Design review of a minibinder against a Weissella NrdI-like protein

The starting design is a 92-residue helical minibinder that lays its first helix across a loop-rich surface of the target, a putative NrdI-like protein from Weissella. All structures and binding outcomes here are computed, not measured.

Target sequence: MKVRLLYTSISGNTRSFVNHLVTYATERDDLTFEAVEISDASFDQDETAPFFAFVPTYLDGGNGIDNGVKEIMTNALADQISYGDNRQHLLGIVGSGNKNFNAQYILTARRYAVAFQAPVIASYELRGTPRDIETVYAAISQRLLEAGYQ

Starting binder: QDDFNKETKDLLKEIVIQLAGRGLIPKEFSNIDVVMKEYAKKHGKTVESLEKEAEKDDIKGLEMLVKFFEEKGMKEPAEVVKKNIENMKKSQ

The predicted pose of the binder on its target:
């Protein structure tokens, strides 16, 4: 089964995670992932098959104000999910963050969940670990099963 | 999983962008190249030698960042990075 992974990567860490996840899936010979990087240069594109969104957390709110901070650098991904009927095919969201920021940990992914009515299925810190790859793969597999694709 | 340590500089980029967005460090330090240039100059090193020293060693890269912040008197961002180091060591 082919599943699209839409992501934005600012520092290279999300791209690295997604690429390792694609390789991991190839080794298991079960799911086939297609990585799709979204940036400000991306054209609007229809998603007609199930996809997952990978979103890092970058917030502008440097005076310590919680929940009042705004997203920076990830707007293109949100725009792509909002385009046309794409949100109807979004099955889940994977957030990356830094747990040192407490209540703001993966806040962008949590906001996506509300805005697009799709679950946050997994999260990881910074670049992630090999264990995080295993966990995210399992979460995607489970979500596909729940949604009736497997 | 050597691929996860391939680009220590990318890890440092992520952290300084996060810290600057939260207002914990001056905005100019959200550019890791600025940080590395200033650190290299102060310690009599080249940026190239710092990159080679940190290559494939995330902990050394993060420790450089801790020392940079401590030397600037930025205690809170230094403590954030120290906690990231602690968590990474527990995961190893």
């Amino acid at each position: 089964m082919k599943v699209r992974l839409l992501y934005t990567s600012i520092s290279g860490n999300t791209r690295s995670f997604v690429n390792h996840l694609v390789t991991y899936a190839t080794e298991r010979d079960d799911l086939t992932f297609e990585a799709v990087e979204i940036s400000d240069a991306s054209f609007d594109q229809d998603e007609t098959a199930p996809f997952f969104a990978f979103v890092p957390t970058y917030l502008d709110g440097g005076n310590g104000i919680d929940n009042g901070v705004k997203e920076i650098m990830t707007n293109a991904l949100a725009d792509q999910i909002s385009y046309g009927d794409n949100r109807q095919h979004l099955l889940g969201i994977v957030g990356s963050g830094n747990k040192n920021f407490n209540a703001q940990y993966i806040l962008t992914a949590r906001r996506y969940a509300v805005a697009f009515q799709a679950p946050v299925i997994a999260s990881y810190e910074l670049r992630g670990t090999p264990r995080d790859i295993e966990t995210v793969y399992a979460a995607i597999s489970q979500r596909l099963l729940e949604a009736g694709y497997q | 999983q050597d691929d996860f340590n391939k680009e220590t500089k990318d890890l440092l980029k992520e952290i300084v962008i996060q810290l600057a967005g939260r207002g914990l460090i001056p905005k100019e330090f959200s550019n890791i190249d600025v940080v590395m240039k200033e650190y290299a100059k102060k310690h009599g090193k080249t940026v190239e030698s710092l990159e080679k020293e940190a290559e494939k060693d995330d902990i050394k890269g993060l420790e450089m960042l801790v020392k940079f912040f401590e030397e600037k008197g930025m205690k809170e961002p230094a403590e954030v990075v120290k906690k990231n180091i602690e968590n990474m060591k527990k995961s190893q």

The binder's helix 1 runs from target Arg127 and Ser11, past Leu126 and Tyr58, to Phe101 and the glycine-rich loop around Gly61. From helix 4, binder Asp58 forms a salt bridge with target Arg127, while Val80 and Asn84 on helix 5 meet target Asn100. Every mutation is in the binder, and each mutant is compared with its parent, the best design so far.

Mutant 1. D10Q changes a helix 1 aspartate that rests against target Ser11 and shares a backbone hydrogen bond with Asn13. Predicted binding is reduced. Gln10 instead touches target Gly12 and hydrogen-bonds to Ser16, suggesting that the shorter, charged residue fits this loop better.

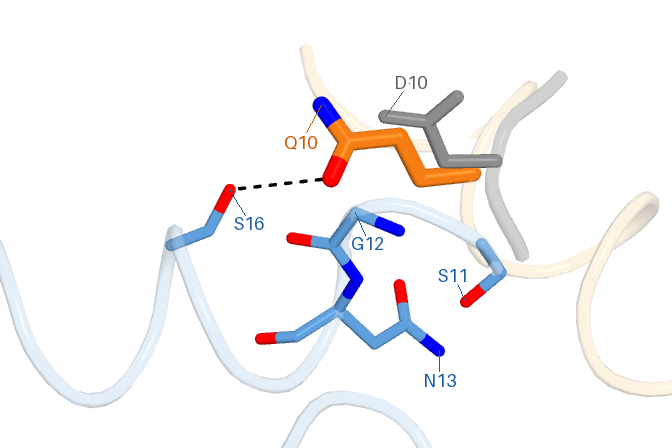
D10Q beside target Ser11, Gly12, Asn13 and Ser16, with the old side chain gray, the new one orange and target residues blue. Dashes in these pictures mark polar contacts in a single prediction; a bond that most other predictions lack is treated as absent in the text.

Mutant 2. E14Q removes the charge from a helix 1 glutamate that hydrogen-bonds to target Ser11 and Tyr58 and packs against that tyrosine. Predicted affinity decreases sharply, and the binder has no reliable placement. In this parent, the pose may depend on the carboxylate accepting hydrogen bonds from those hydroxyls.

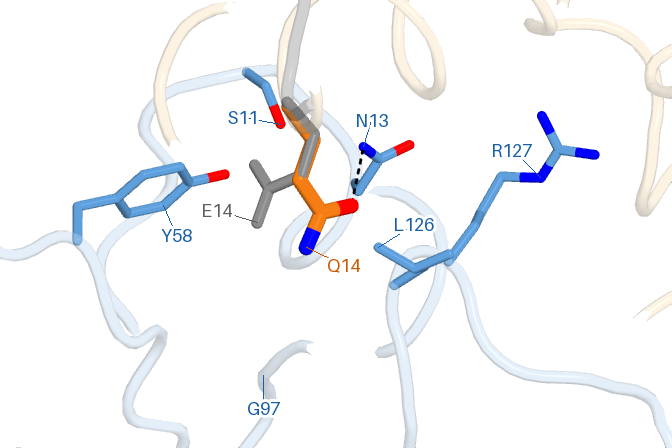
E14Q among target Ser11, Asn13, Tyr58, Gly97, Leu126 and Arg127.

Mutant 3. F4T replaces a phenylalanine in the N-terminal loop that lies against target His20, Gly128, Thr129, Pro130 and Ile133, with a backbone hydrogen bond to Arg127. Predicted binding is improved, and this becomes the parent. Thr4 makes no lasting contact, but binder Glu7 now packs against target Arg127, and binder Asn84 against target Leu126. Releasing the ring may let the helices settle more favorably.

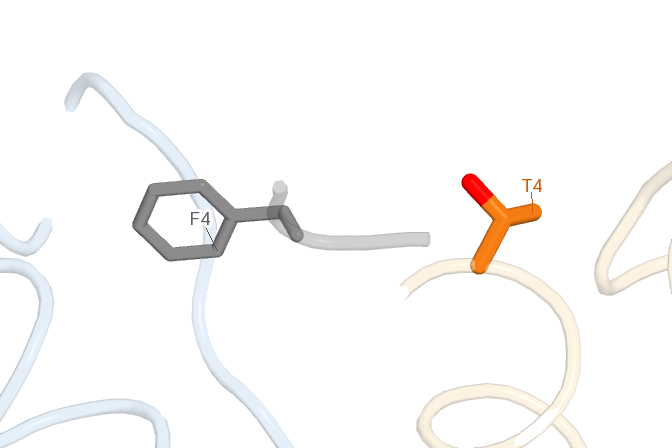
F4T with the old binder superimposed on the new pose, and no target residue near enough to draw.

Mutant 4. K13R+I15E alters helix 1 residues that touch target Ser11 and Leu126, respectively. The predicted effect is strongly negative, with no dependable pose. A carboxylate beside the nonpolar leucine is a plausible cause, but the two mutations are not separated.

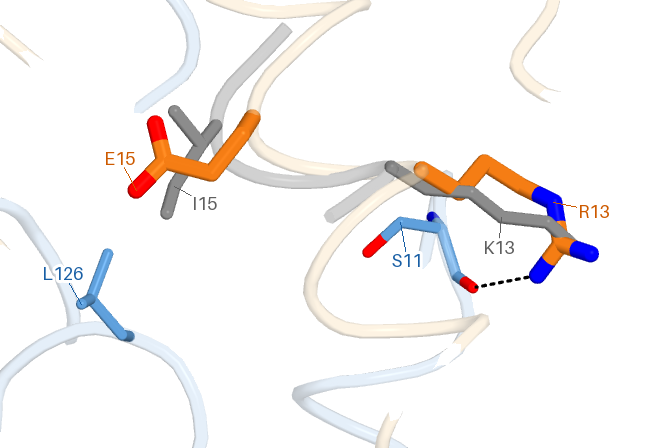
K13R+I15E with target Ser11 and Leu126.

Mutant 5. E7R+K83R changes Glu7 on helix 1, which hydrogen-bonds to target Ser16 and meets Arg127 through packing and a backbone hydrogen bond, and Lys83 on helix 5, which touches target Asn100. The pair is expected to hurt. Arg7 keeps only the backbone bond, Arg83 adds a hydrogen bond to Asn100, and binder Glu14 trades its hydrogen bond to target Tyr58 for one to Asn13. Repulsion between Arg7 and target Arg127 may contribute.

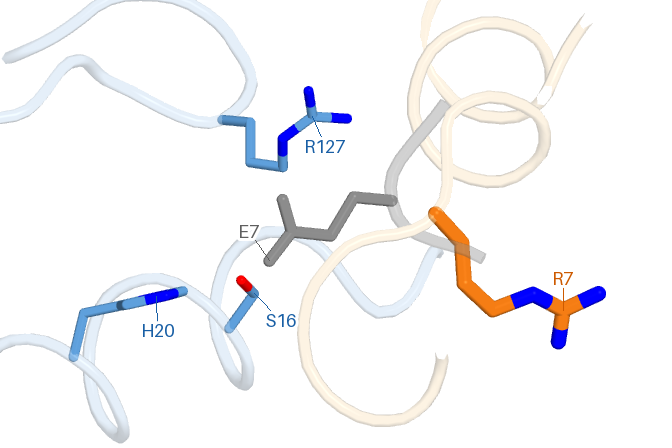
E7R near target Ser16, His20 and Arg127.

Mutant 6. E7D shortens that same glutamate beside target Ser16 and Arg127 while preserving its charge. Predicted binding is greatly reduced. Asp7 retains only the backbone bond to Arg127, and binder Asn84 leaves target Leu126. Negative charge alone is apparently insufficient, and reach probably matters.

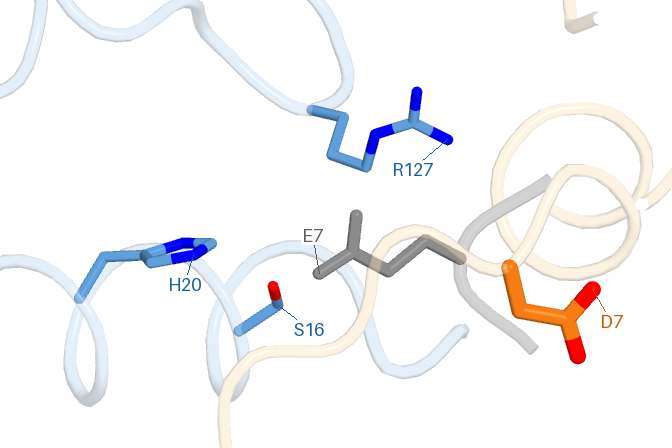
E7D with target Ser16, His20 and Arg127.

Mutant 7. E7P+R22K replaces Glu7 again, along with Arg22, which packs against target Phe101 and hydrogen-bonds to Gln104 from the far end of helix 1. Predicted affinity decreases steeply, and the pose becomes uncertain. Proline could distort the helix, and lysine lacks arginine's flat guanidinium group, so either may be responsible.

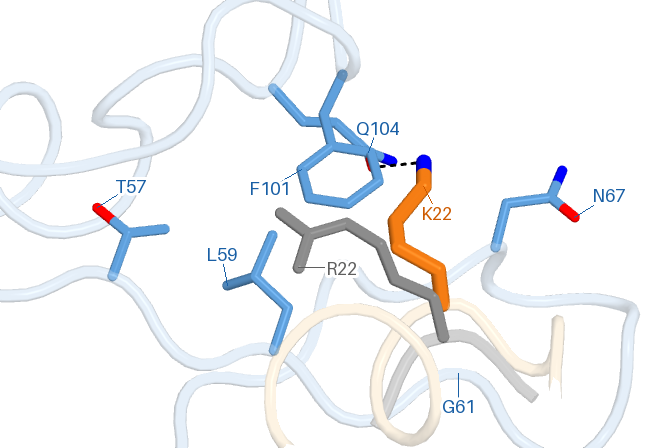
R22K amid target Thr57, Leu59, Gly61, Asn67, Phe101 and Gln104.

Mutant 8. E7L+D58E changes both acidic residues that meet target Arg127, including its salt-bridge partner on helix 4. This is expected to reduce affinity considerably, and no well-defined complex emerges. Leucine cannot make Glu7's side-chain hydrogen bond, and the longer Glu58 may misalign the bridge, though their shares are unknown.

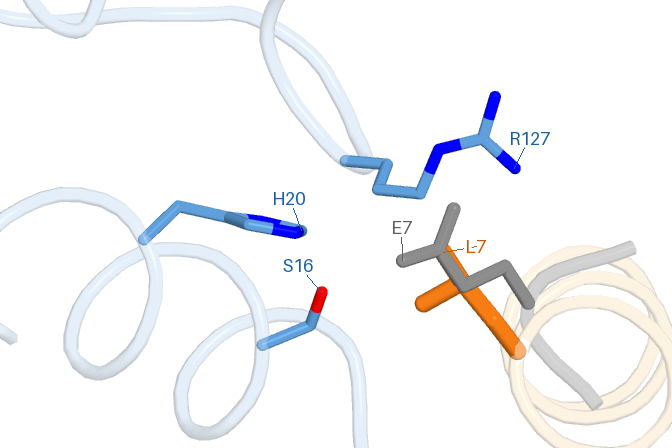
E7L superimposed on the parent's pose, beside target Ser16, His20 and Arg127.

Mutant 9. E14Q+R22N puts amides in place of Glu14, at target Ser11 and Tyr58, and Arg22, at target Phe101 and Gln104. Predicted affinity increases, and both mutations carry forward in the new parent. Gln14 hydrogen-bonds to target Asn13 and packs against Tyr58 and Leu126. Asn22 keeps arginine's partners and adds hydrogen bonds to the backbone of target Gly64 and Gly68.

Binder Gln18 and Gly21 also gain bonds to the backbone of target Thr57 and Gly62, and binder Leu19 reaches target Phe101, while some packing on target Leu126 and Met73 is lost. The smaller residue at 22 may let the helix nestle into the glycine-rich loop. Since E14Q alone lowers predicted affinity, its effect appears to depend on this setting.

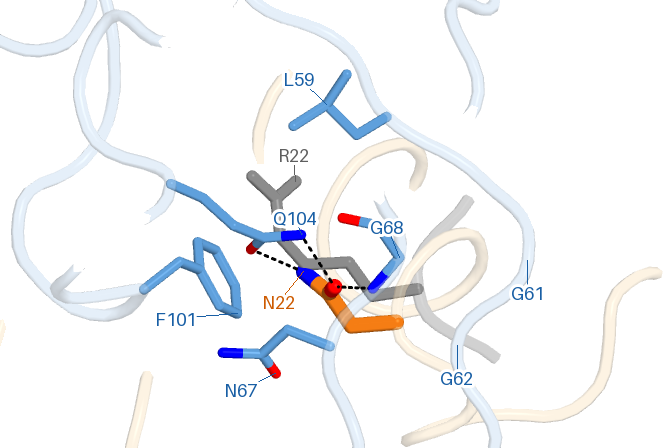
R22N with target Leu59, Gly61, Gly62, Asn67, Gly68, Phe101 and Gln104.

Mutant 10. D10H+L24Q replaces the aspartate at target Ser11 and Asn13 and a loop leucine that grazes target Gly64 and Phe101. The predicted effect is heavily negative, leaving no trustworthy pose. A bulkier residue at 10 being unwelcome would agree with D10Q, but L24Q could also contribute.

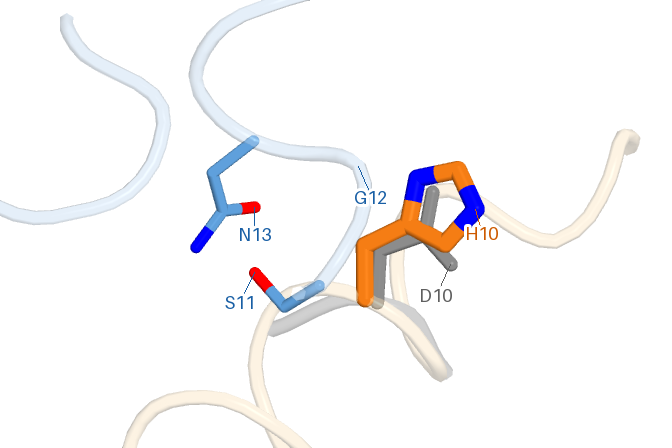
D10H next to target Ser11, Gly12 and Asn13.

Mutant 11. Q14D shortens and charges the residue that bonds to target Asn13 and lies against Tyr58 and Leu126. It is expected to hurt badly. Asp14 hydrogen-bonds to Ser11, Asn13 and Tyr58 but loses Leu126, while the bonds from binder Gln18 to target Thr57 and binder Asn22 to target Gly64 disappear. Its local bonds may come at the cost of the helix's overall seating.

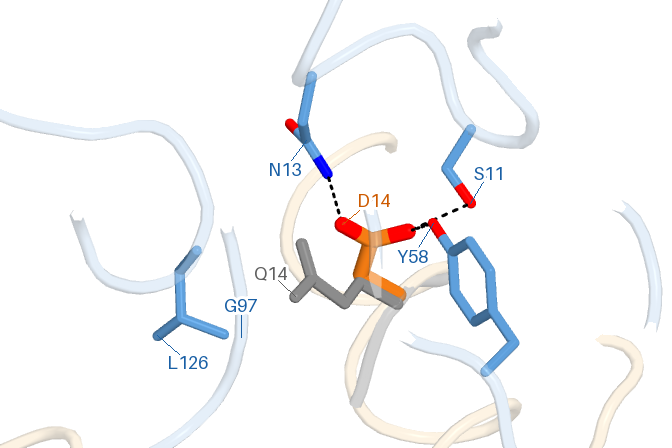
Q14D among target Ser11, Asn13, Tyr58, Gly97 and Leu126.

Mutant 12. T8I+I17V changes a helix 1 threonine that brushes target Arg127 and an isoleucine that packs against target Tyr58. Predicted binding is much reduced, and the binder's position is uncertain. Thinner packing on the tyrosine is one possibility, although this pair cannot establish it.

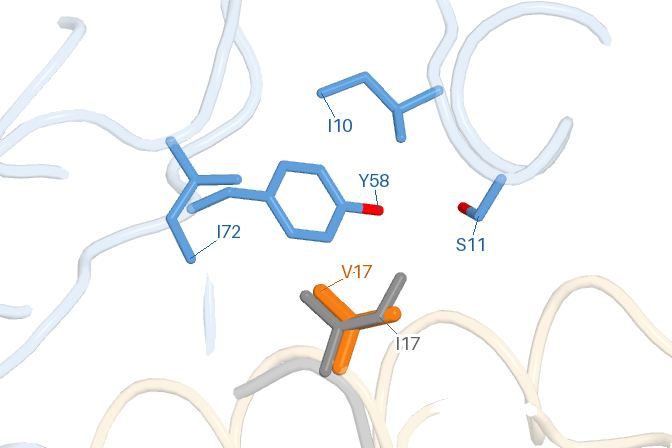
I17V with target Ile10, Ser11, Tyr58 and Ile72.

Mutant 13. E76M replaces a helix 5 glutamate that only skims target Gly64. Predicted affinity decreases markedly. Met76 finds no consistent partner on the target, and the contacts do not explain the loss.

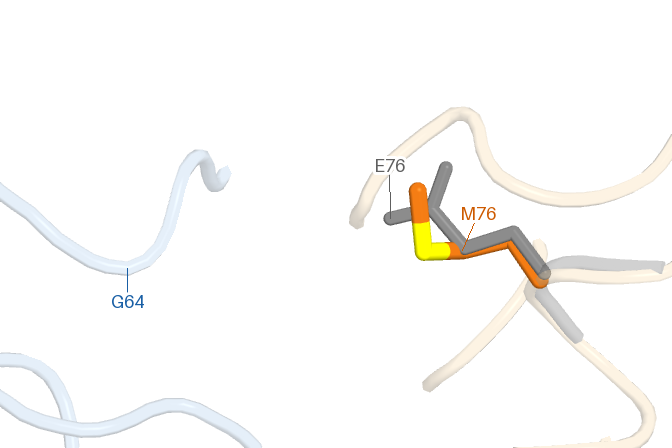
E76M near target Gly64.

Mutant 14. I17V, now alone, trims a carbon from the side chain resting on target Tyr58. The predicted effect is severely negative, again without a reliable pose. This mutation could therefore account for mutant 12 by itself, perhaps because valine underfills the space beside the ring or supports the helix less well.

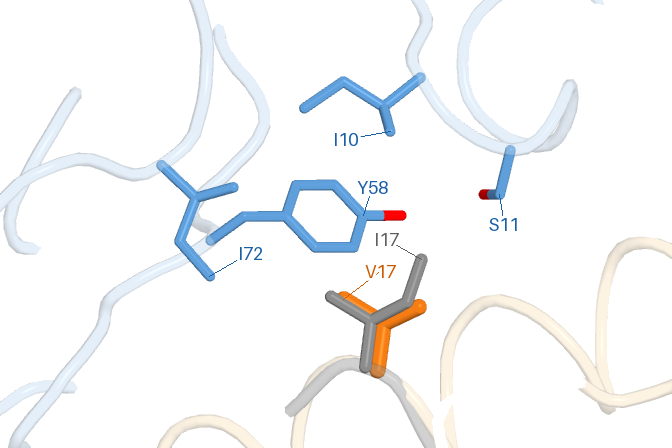
The single mutation I17V beside target Ile10, Ser11, Tyr58 and Ile72.

Mutant 15. I15V+D58E shrinks a residue now only lightly touching target Asn98 and Leu126, and lengthens the salt-bridge partner of target Arg127. The combination is expected to reduce affinity greatly and yields no settled pose. D58E also appears in mutant 8, which casts suspicion on it, but it is never tested alone.

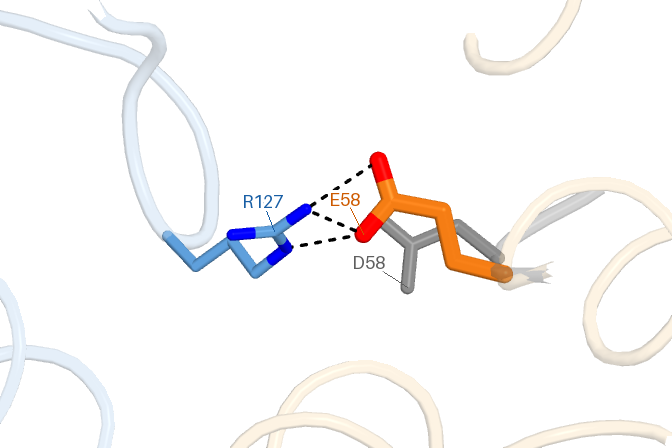
D58E with target Arg127.

Mutant 16. Q14E restores the original glutamate where Gln14 meets target Asn13, Tyr58 and Leu126. Predicted binding is reduced. Glu14 keeps those contacts and binder Ile15 regains Leu126, but binder Glu7 loses a salt bridge to target Arg127, and the bonds to the backbone of target Thr57 and Gly64 go, as with Q14D. With Asn22 present, a neutral amide at 14 seems to seat the helix better.

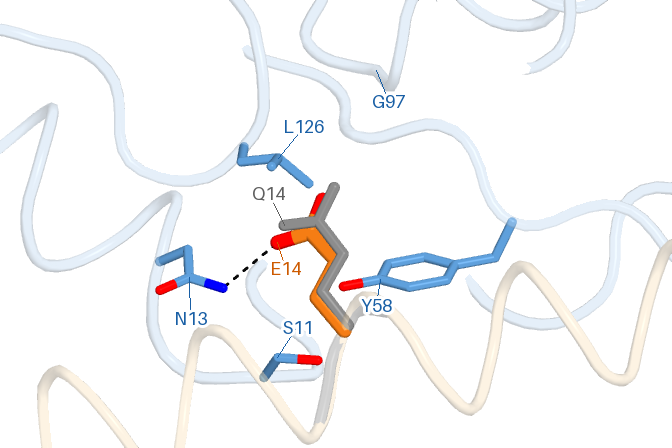
Q14E with target Ser11, Asn13, Tyr58, Gly97 and Leu126.

Mutant 17. L11R+K83R replaces a helix 1 leucine packed against target Leu126 and a lysine now at the fringe of target Asn100. Predicted affinity decreases drastically, with no credible placement. Arg11 would put positive charge on a nonpolar contact near target Arg127, though K83R may share the blame.

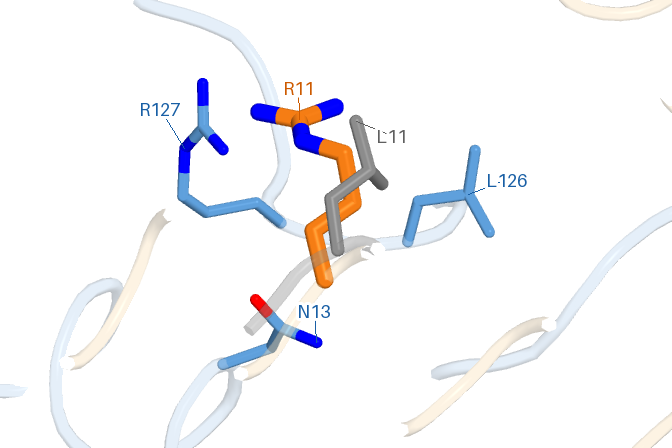
L11R superimposed on the parent's pose, near target Asn13, Leu126 and Arg127.

The best design is mutant 9, carrying F4T+E14Q+R22N. Its predicted binding is greatly improved over the start, and its modelled interface is confident, including a salt bridge from binder Lys27 to target Asp60.

Final binder: QDDTNKETKDLLKQIVIQLAGNGLIPKEFSNIDVVMKEYAKKHGKTVESLEKEAEKDDIKGLEMLVKFFEEKGMKEPAEVVKKNIENMKKSQ

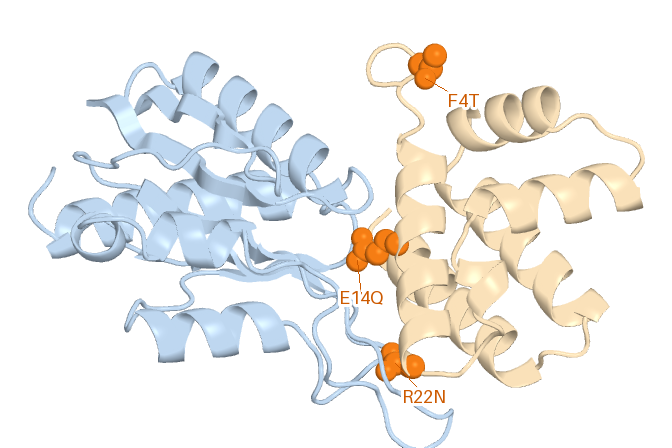
The final complex, with the target pale blue, the binder pale orange and side chains that differ from the start as orange spheres.

Against this target, the predictions favor a closely seated helix with nonpolar packing in the middle and polar contacts toward its ends. Target Arg127 is best served by binder Glu7 and Asp58, and the target's Ser11 loop by Asp10. Binder Leu11 covers target Leu126, Ile17 rests on target Tyr58, and Leu19 meets target Phe101. Gln14 and Asn22 are favored together, with Gln18, Gly21 and Asn22 bonding to the backbone from target Thr57 to Gly68. Binder Val80 and Asn84 hold target Asn100, and position 4 fares better as threonine than as phenylalanine.

The predictions argue against shortening Glu7 or Ile17, glutamine at 10, methionine at 76, and an acid at 14 once Asn22 is present. Charges facing target Leu126 and a longer acid at 58 are also suspect, on the weaker evidence of paired mutations.